The target is the large ribosomal subunit protein uL24c from *Pyropia yezoensis*.

Target sequence: MKGPSKTTKNNTKIKLKKGDLVQVISGSDKTKTGEIIAIIYKTNKVIVKGINLKVKHKKPQQEGETGEIIKFEAPIHTSNVMLFSEQNNIASRSSVIINDKGQKIRKLKKTGELIK

Starting design, the first reference: GEEEELKEELEELVEEAAEELSPEDREYLRNYADFYAEEFLPELSSKEVIEEFKEVIKSIVEQ

Folding the sequences together gives this model.
Amino acid sequence: MKGPSKTTKNNTKIKLKKGDLVQVISGSDKTKTGEIIAIIYKTNKVIVKGINLKVKHKKPQQEGETGEIIKFEAPIHTSNVMLFSEQNNIASRSSVIINDKGQKIRKLKKTGELIK
Amino acid sequence: GEEEELKEELEELVEEAAEELSPEDREYLRNYADFYAEEFLPELSSKEVIEEFKEVIKSIVEQ
Repeated sequence: MKGPSKTTKNNTKIKLKKGDLVQVISGSDKTKTGEIIAIIYKTNKVIVKGINLKVKHKKPQQEGETGEIIKFEAPIHTSNVMLFSEQNNIASRSSVIINDKGQKIRKLKKTGELIK
Repeated sequence: GEEEELKEELEELVEEAAEELSPEDREYLRNYADFYAEEFLPELSSKEVIEEFKEVIKSIVEQ
């Protein structure tokens, strides 16, 4: 009998980088795309611009001001996103390869596209 | 309270990194510090919140 009891067990090596364009593959933001703003390595989370927005009402700090509505991107787990190829308009997992100069680069599995 | 002390500590972390941050990033992180303290303190310890926020700052500073 086989039963996957946990889907969050993965290695801790994150292949995503700040500035990567990603697509959300699950949850309420599914199909939305955004650029990675920050990466939290200890918990395998990323902050993606425009994704998982939370709204806070900031009370007026000065007399005569109205309160503010402030939006923040909350972290999401990396298992919920994939790299997105703008050129091919498709989300893809990646693998790490080493070029002729010994440098690690990433290759999109679905497109073969190389990204730094 | 504990929440206010945490907010002050997170804001201090932003100020310690201020030389490496753009004015836009400093403002974003100051607002985010309040969010982190308010939203995660009941779920995480103050130490865990601080460590996670340090990772966010580091990620923004590093390119």

Every structure here is a model, and every effect on binding is a computed judgement of the interface; nothing was measured at the bench.

### Trial 1: V14I, F40M, I57V

These edits to the reference, one in each of the binder's helices, rank about level with it in the predictions, so the reference stays as it is. V14 and I57 have no steady contact with the target, before or after. F40, in helix 2, packs against the target's P75, and M40 loses that contact. The level result suggests that this contact contributes little.

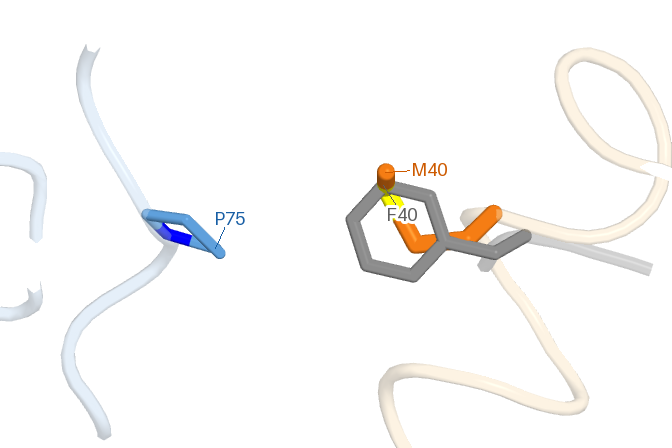
F40M beside the target's P75, with the old side chain in gray, the new one in orange and the target in blue. In every panel, a dashed line is a polar contact in that particular model; the text counts only contacts that most of the models share.

### Trial 2: F40M, E52L, E55Y

This set ranks far lower than the reference, which is kept. In helix 3, E52 packs on the target's I40 and hydrogen-bonds to T43, while E55 packs on I40 and K42 and hydrogen-bonds to the backbone of Y41. With the edits, the model finds no reliable placement for the binder. F40M was tolerated in trial 1, so suspicion falls on the helix 3 pair. Leucine cannot replace glutamate's charge or hydrogen bonds, which probably matters here.

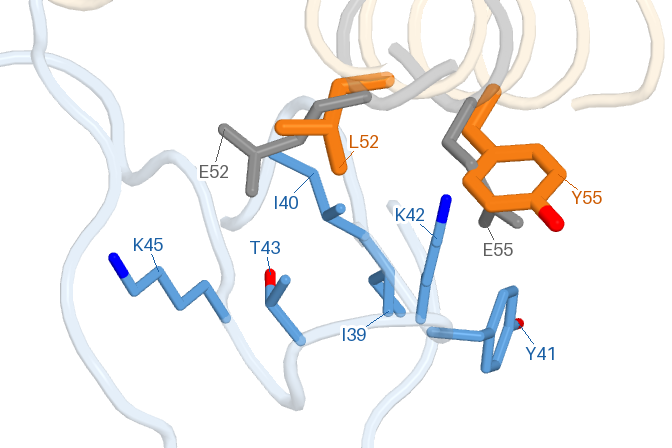
E52L and E55Y, with target residues I39, I40, Y41, K42, T43 and K45.

### Trial 3: E51A, E55V

The pair ranks far lower, and the reference does not change. E51 forms a salt bridge with the target's K42, and E55 has the contacts described in trial 2. Alanine and valine are both uncharged and cannot hydrogen-bond through their side chains, a likely handicap beside a lysine. The predicted pose is no longer dependable, and the trial cannot divide the blame between the two edits.

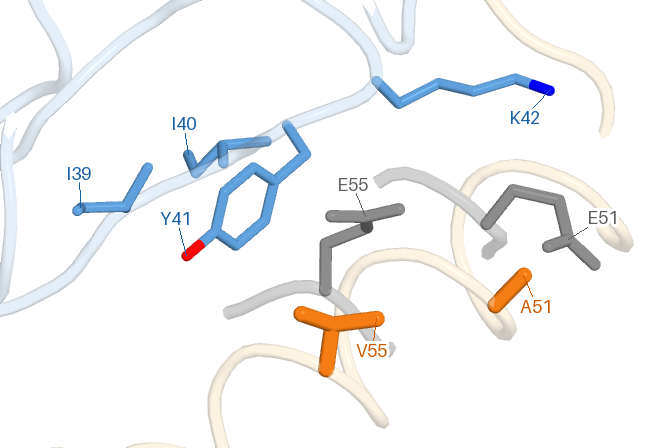
E51A and E55V, with target residues I39, I40, Y41 and K42.

### Trial 4: E39Y, E55Y

Predicted binding ranks lower, though the drop is smaller than in trials 2 and 3, and the reference stands. E39, in helix 2, has no steady contact to lose. E55 does, with I40, K42 and the backbone of Y41, so E55Y is the likelier cause, perhaps because tyrosine is bulkier and lacks the negative charge. The pose is again uncertain.

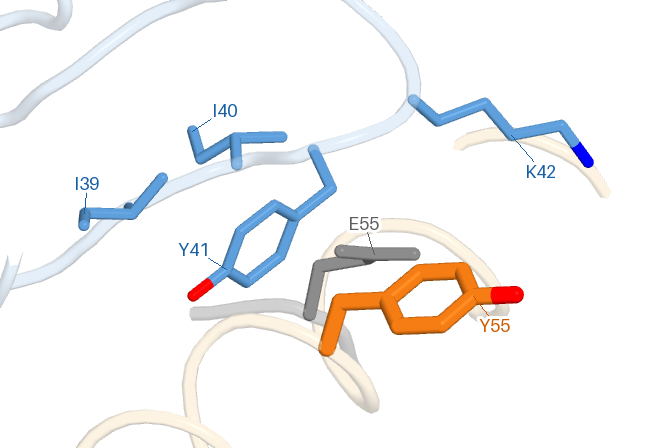
E55Y, with target residues I39, I40, Y41 and K42.

### Trial 5: E51A, E52Y, I60L

The result ranks far lower, leaving the reference in place. Two neighboring acids disappear from helix 3: E51, which pairs with K42, and E52, which packs on I40 and hydrogen-bonds to T43. I60 reaches K18 through its own backbone, a contact that does not depend directly on its side chain. Losing negative charge near the target's lysines is a plausible reason for the fall, but the new pose is too uncertain to show it.

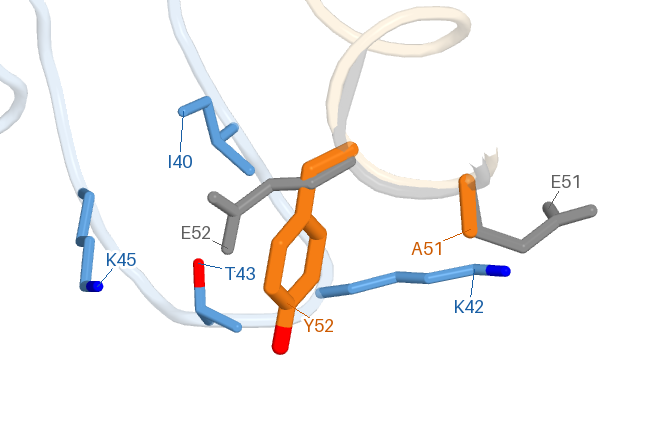
E51A and E52Y, laid onto the earlier design's pose, with target residues I40, K42, T43 and K45.

### Trial 6: Y32L, E51D, I60L

This combination ranks far higher than the reference, so all three edits are carried forward. Y32, in helix 2, packs on the target's I47 and F72 and hydrogen-bonds to the backbone of E73; L32 only grazes I47, F72, E73 and P75. D51 keeps the salt bridge with K42, and L60 keeps the backbone bond to K18. Elsewhere, Y28 now packs on I47 and E73 but loses its hydrogen bond to E73, and E52 gains a salt bridge with K45. That added charge pairing may help, yet the contacts do not account for so large a gain, nor show which edit drives it.

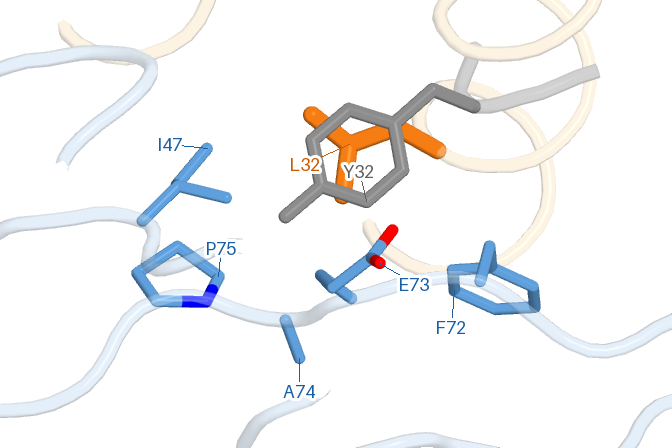
Y32L, with target residues I47, F72, E73, A74 and P75.

### Trial 7: L32A, E52L, L60V

Set against the new reference, this trio ranks far lower and is dropped. E52 now has more to lose: its packing on I40, its hydrogen bond to T43 and its salt bridge with K45. Uncharged leucine cannot form that salt bridge, which probably hurts. L32A and L60V change residues with lighter or backbone-only contacts, and their shares cannot be separated. No trustworthy pose emerges.

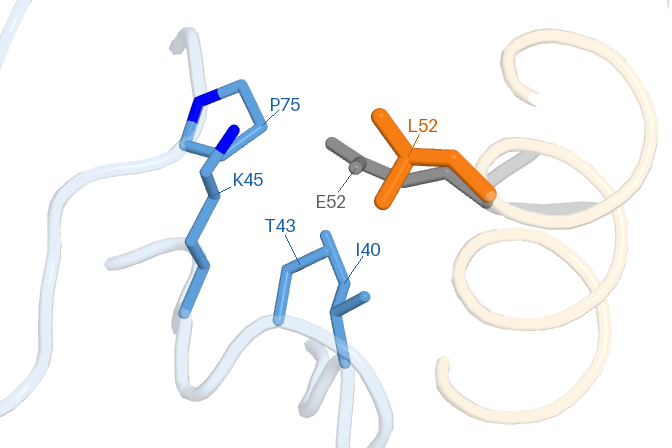
E52L, laid onto the earlier design's pose, with target residues I40, T43, K45 and P75.

### Trial 8: E55V, L60W

Both edits are in helix 3, and together they rank far lower; the reference is unchanged. E55 packs on I40 and K42 and hydrogen-bonds to the backbone of Y41 and K42. Valine has no polar group in its side chain to do the same, a likely cost. L60W places a much larger side chain where the reference makes only a backbone bond to K18, and it may share the blame.

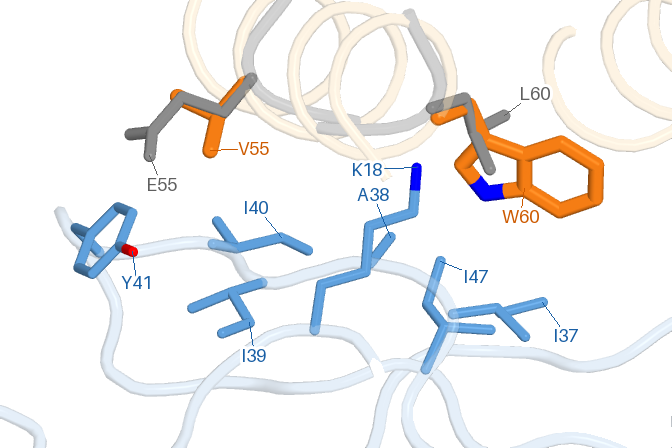
E55V and L60W, laid onto the earlier design's pose, with target residues K18, I37, A38, I39, I40, Y41 and I47.

### Trial 9: N31L, L32I, L60W

The predictions place this set far lower, and the reference holds. In helix 2, N31 packs on the target's F72, and L32 lightly touches I47, F72, E73 and P75. Both replacements are greasy, so loss of hydrophobicity is not an obvious explanation. L60W also appeared in the failed pair of trial 8, but no edit is isolated here, and without a reliable pose the cause remains open.

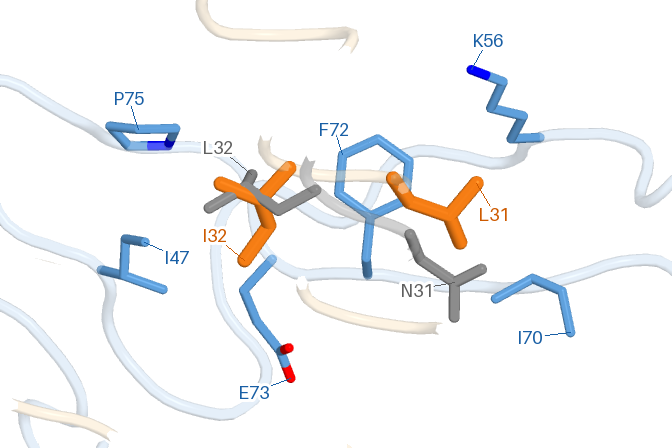
N31L and L32I, with target residues I47, K56, I70, F72, E73 and P75.

### Trial 10: F35M, V56Y

This pair ranks far lower and is not kept. F35, in helix 2, packs on the target's K54, F72 and A74; V56, in helix 3, packs on I40 and I47. Methionine gives up the aromatic ring that faces F72, while tyrosine is much larger than valine. Either change could plausibly disturb the packing, and the model offers no settled pose to decide between them.

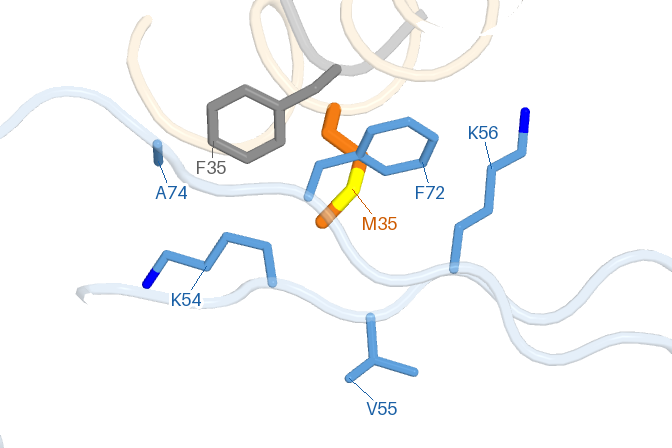
F35M, with target residues K54, V55, K56, F72 and A74.

### Trial 11: D34E, F40L, E52D

The outcome is about level, so the reference remains. E34 keeps D34's packing and salt bridge with the target's K56. F40 barely meets K45, and L40 loses even that. D52 retains the packing on I40 and the hydrogen bond to T43 but gives up the salt bridge with K45. Aspartate keeps the negative charge, which may be why the swap is tolerated.

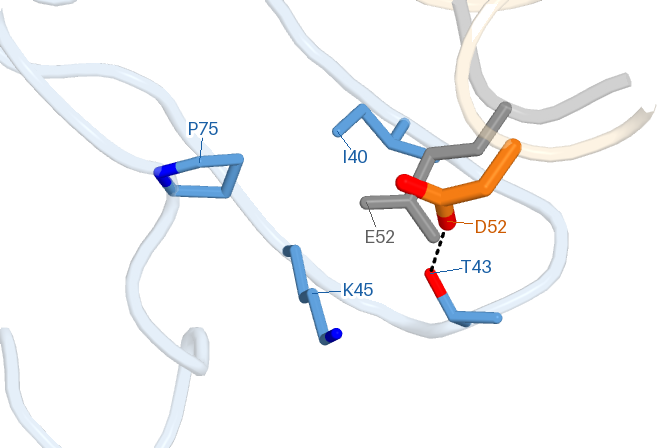
E52D, with target residues I40, T43, K45 and P75.

### Trial 12: L32I, E38A, L60N

Here the design ranks far lower, and the reference is retained. L32 makes only light contacts, E38 has no steady contact in this reference, and L60 bonds to K18 through its backbone. None of these contacts explains so large a drop. L60N does replace a greasy side chain with a polar one, but its effect cannot be separated from the others.

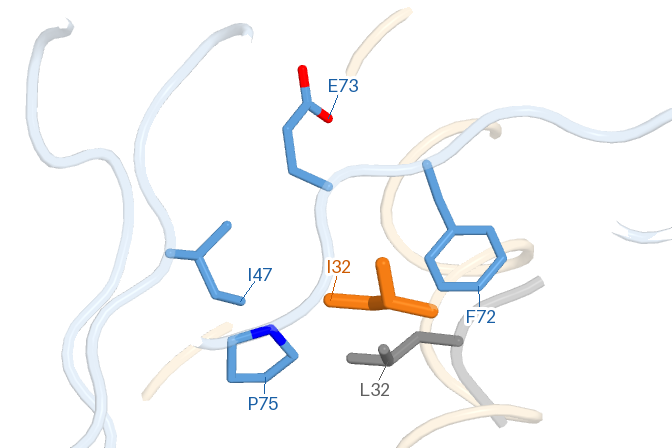
L32I, with target residues I47, F72, E73 and P75.

### Trial 13: F35W, E62S

The two edits rank higher than the reference and are both carried forward. W35 keeps F35's packing on K54, F72 and A74 and adds P75; tryptophan's larger aromatic surface is a likely benefit. At the end of helix 3, E62 has a backbone bond to K18, whereas S62 only brushes that lysine. E52 also gains packing on T43. The tryptophan is the natural candidate for the improvement, though it was not tested alone.

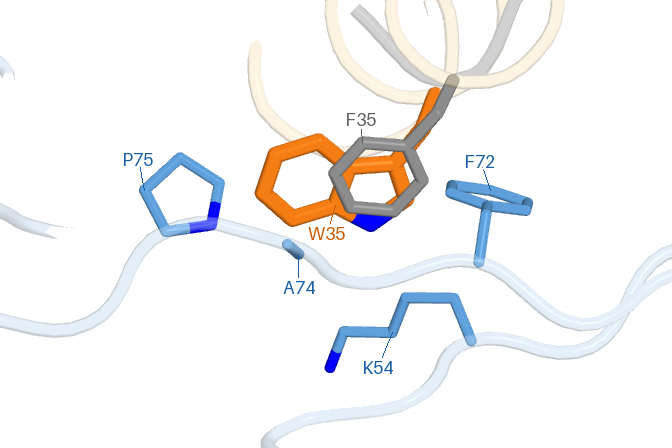
F35W, with target residues K54, F72, A74 and P75.

### Trial 14: D25Q, Y28F, K47R

Against the updated reference, this set ranks about the same and is set aside. Y28 packs on I47, F72 and E73 and hydrogen-bonds to the backbone of E73. F28 keeps the packing but, without a hydroxyl, loses the bond. D25 and K47 have no steady contacts before or after, while L60 gains a backbone bond to K18. The aromatic ring seems to matter more than the hydroxyl.

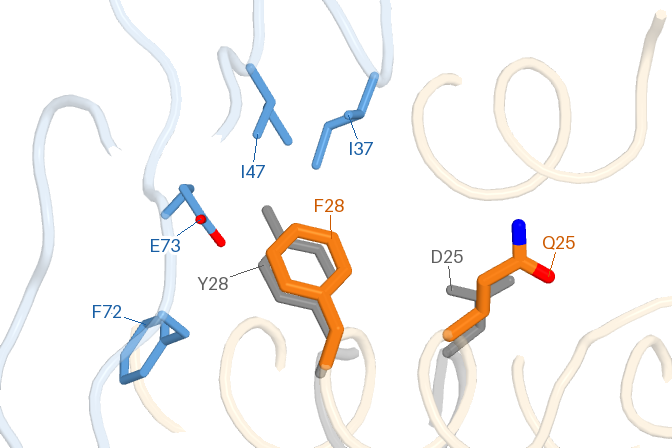
Y28F and D25Q, with target residues I37, I47, F72 and E73.

### Trial 15: E52V, E55P, Q63L

This trio falls far lower in the ranking, and the reference stays. E52 contacts I40, T43 and K45, including the salt bridge; E55 packs on I40 and Y41 and hydrogen-bonds to the backbone of K42; Q63, in the end loop, packs on K18. Both acids are lost, and proline is also a poor fit within a helix, so disruption is unsurprising. The new pose is unreliable.

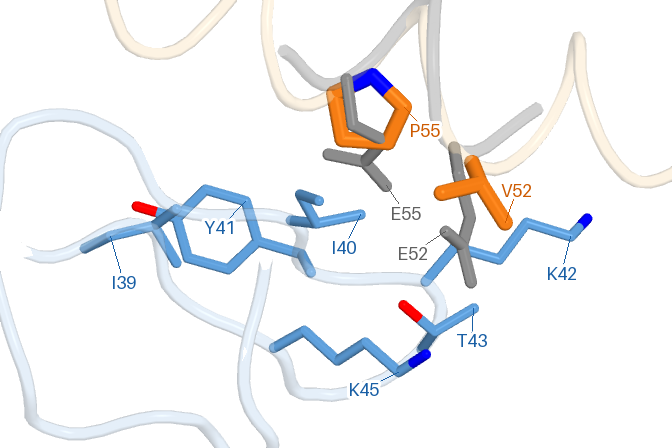
E52V and E55P, with target residues I39, I40, Y41, K42, T43 and K45.

### Trial 16: E27H, L32I, D51E

The set ranks lower, so the reference is kept. This time the pose is clear. H27 lightly touches I70, where E27 touched nothing steadily. I32 packs on F72 and P75 but loses L32's light contacts with I47, E73 and A74. E51 grazes K42 just as D51 did, and E52 no longer packs on T43. That lost packing may contribute, but the contacts give no full explanation.

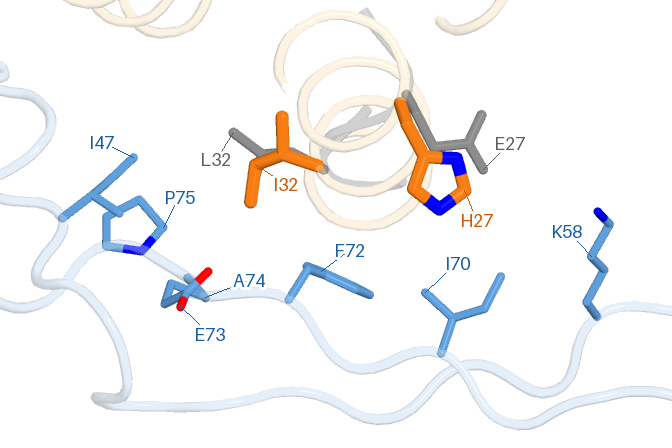
L32I and E27H, with target residues I47, K58, I70, F72, E73, A74 and P75.

### Trial 17: L32K, E55D, L60Y

These edits rank far lower, and the reference is unchanged. L32K puts a positive charge beside the greasy residues I47 and F72, a likely mismatch. E55D keeps the charge on a shorter side chain, and L60Y enlarges a residue that lightly touches K18 and I37. With no dependable pose, the damage cannot be assigned to one edit.

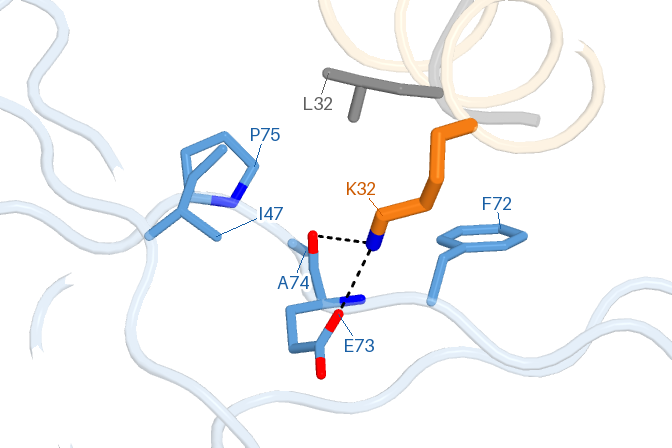
L32K, with target residues I47, F72, E73, A74 and P75.

### The overall best

The best design is the reference set in trial 13, which carries Y32L, F35W, E51D, I60L and E62S. It is predicted to rank far higher than the starting design.

Final design: GEEEELKEELEELVEEAAEELSPEDREYLRNLADWYAEEFLPELSSKEVIDEFKEVIKSLVSQ

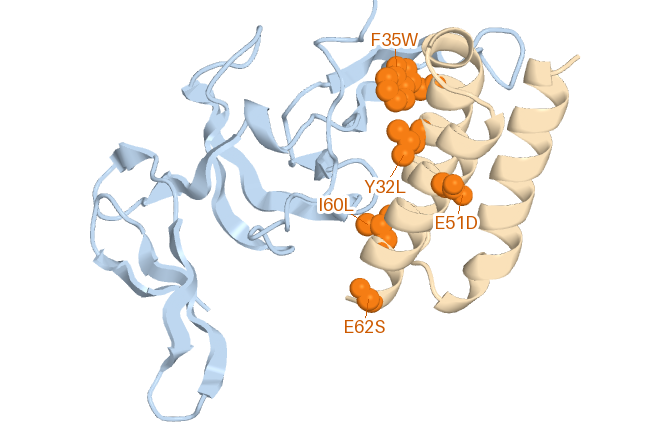
The whole final complex, with the target in pale blue, the binder in pale orange and the side chains that differ from the start as orange spheres.

### What this target wants from a binder

The predictions favor two helices with different jobs. Helix 2 meets the target's F72 region with aromatic side chains: tryptophan at 35, and tyrosine or phenylalanine at 28. An acid at 34 pairs with K56, and either aspartate or glutamate serves.

Helix 3 supplies acids to the stretch from I40 to K45. Position 52 favors glutamate and tolerates aspartate; every set that put an uncharged residue there ranked far lower. Glutamate is the safest choice at 55, since every set that changed it lost ground, even with aspartate. An acid also looks wise at 51, and the small, greasy V56 is worth keeping against I40 and I47.

Leucine is favored at 32 and 60, although their contacts do not show why. Position 40 is forgiving. The main things to avoid are stripping acids from helix 3, losing the aromatic at 35 and placing lysine at 32. Most of these edits were tried in company, so these are leanings, not proofs.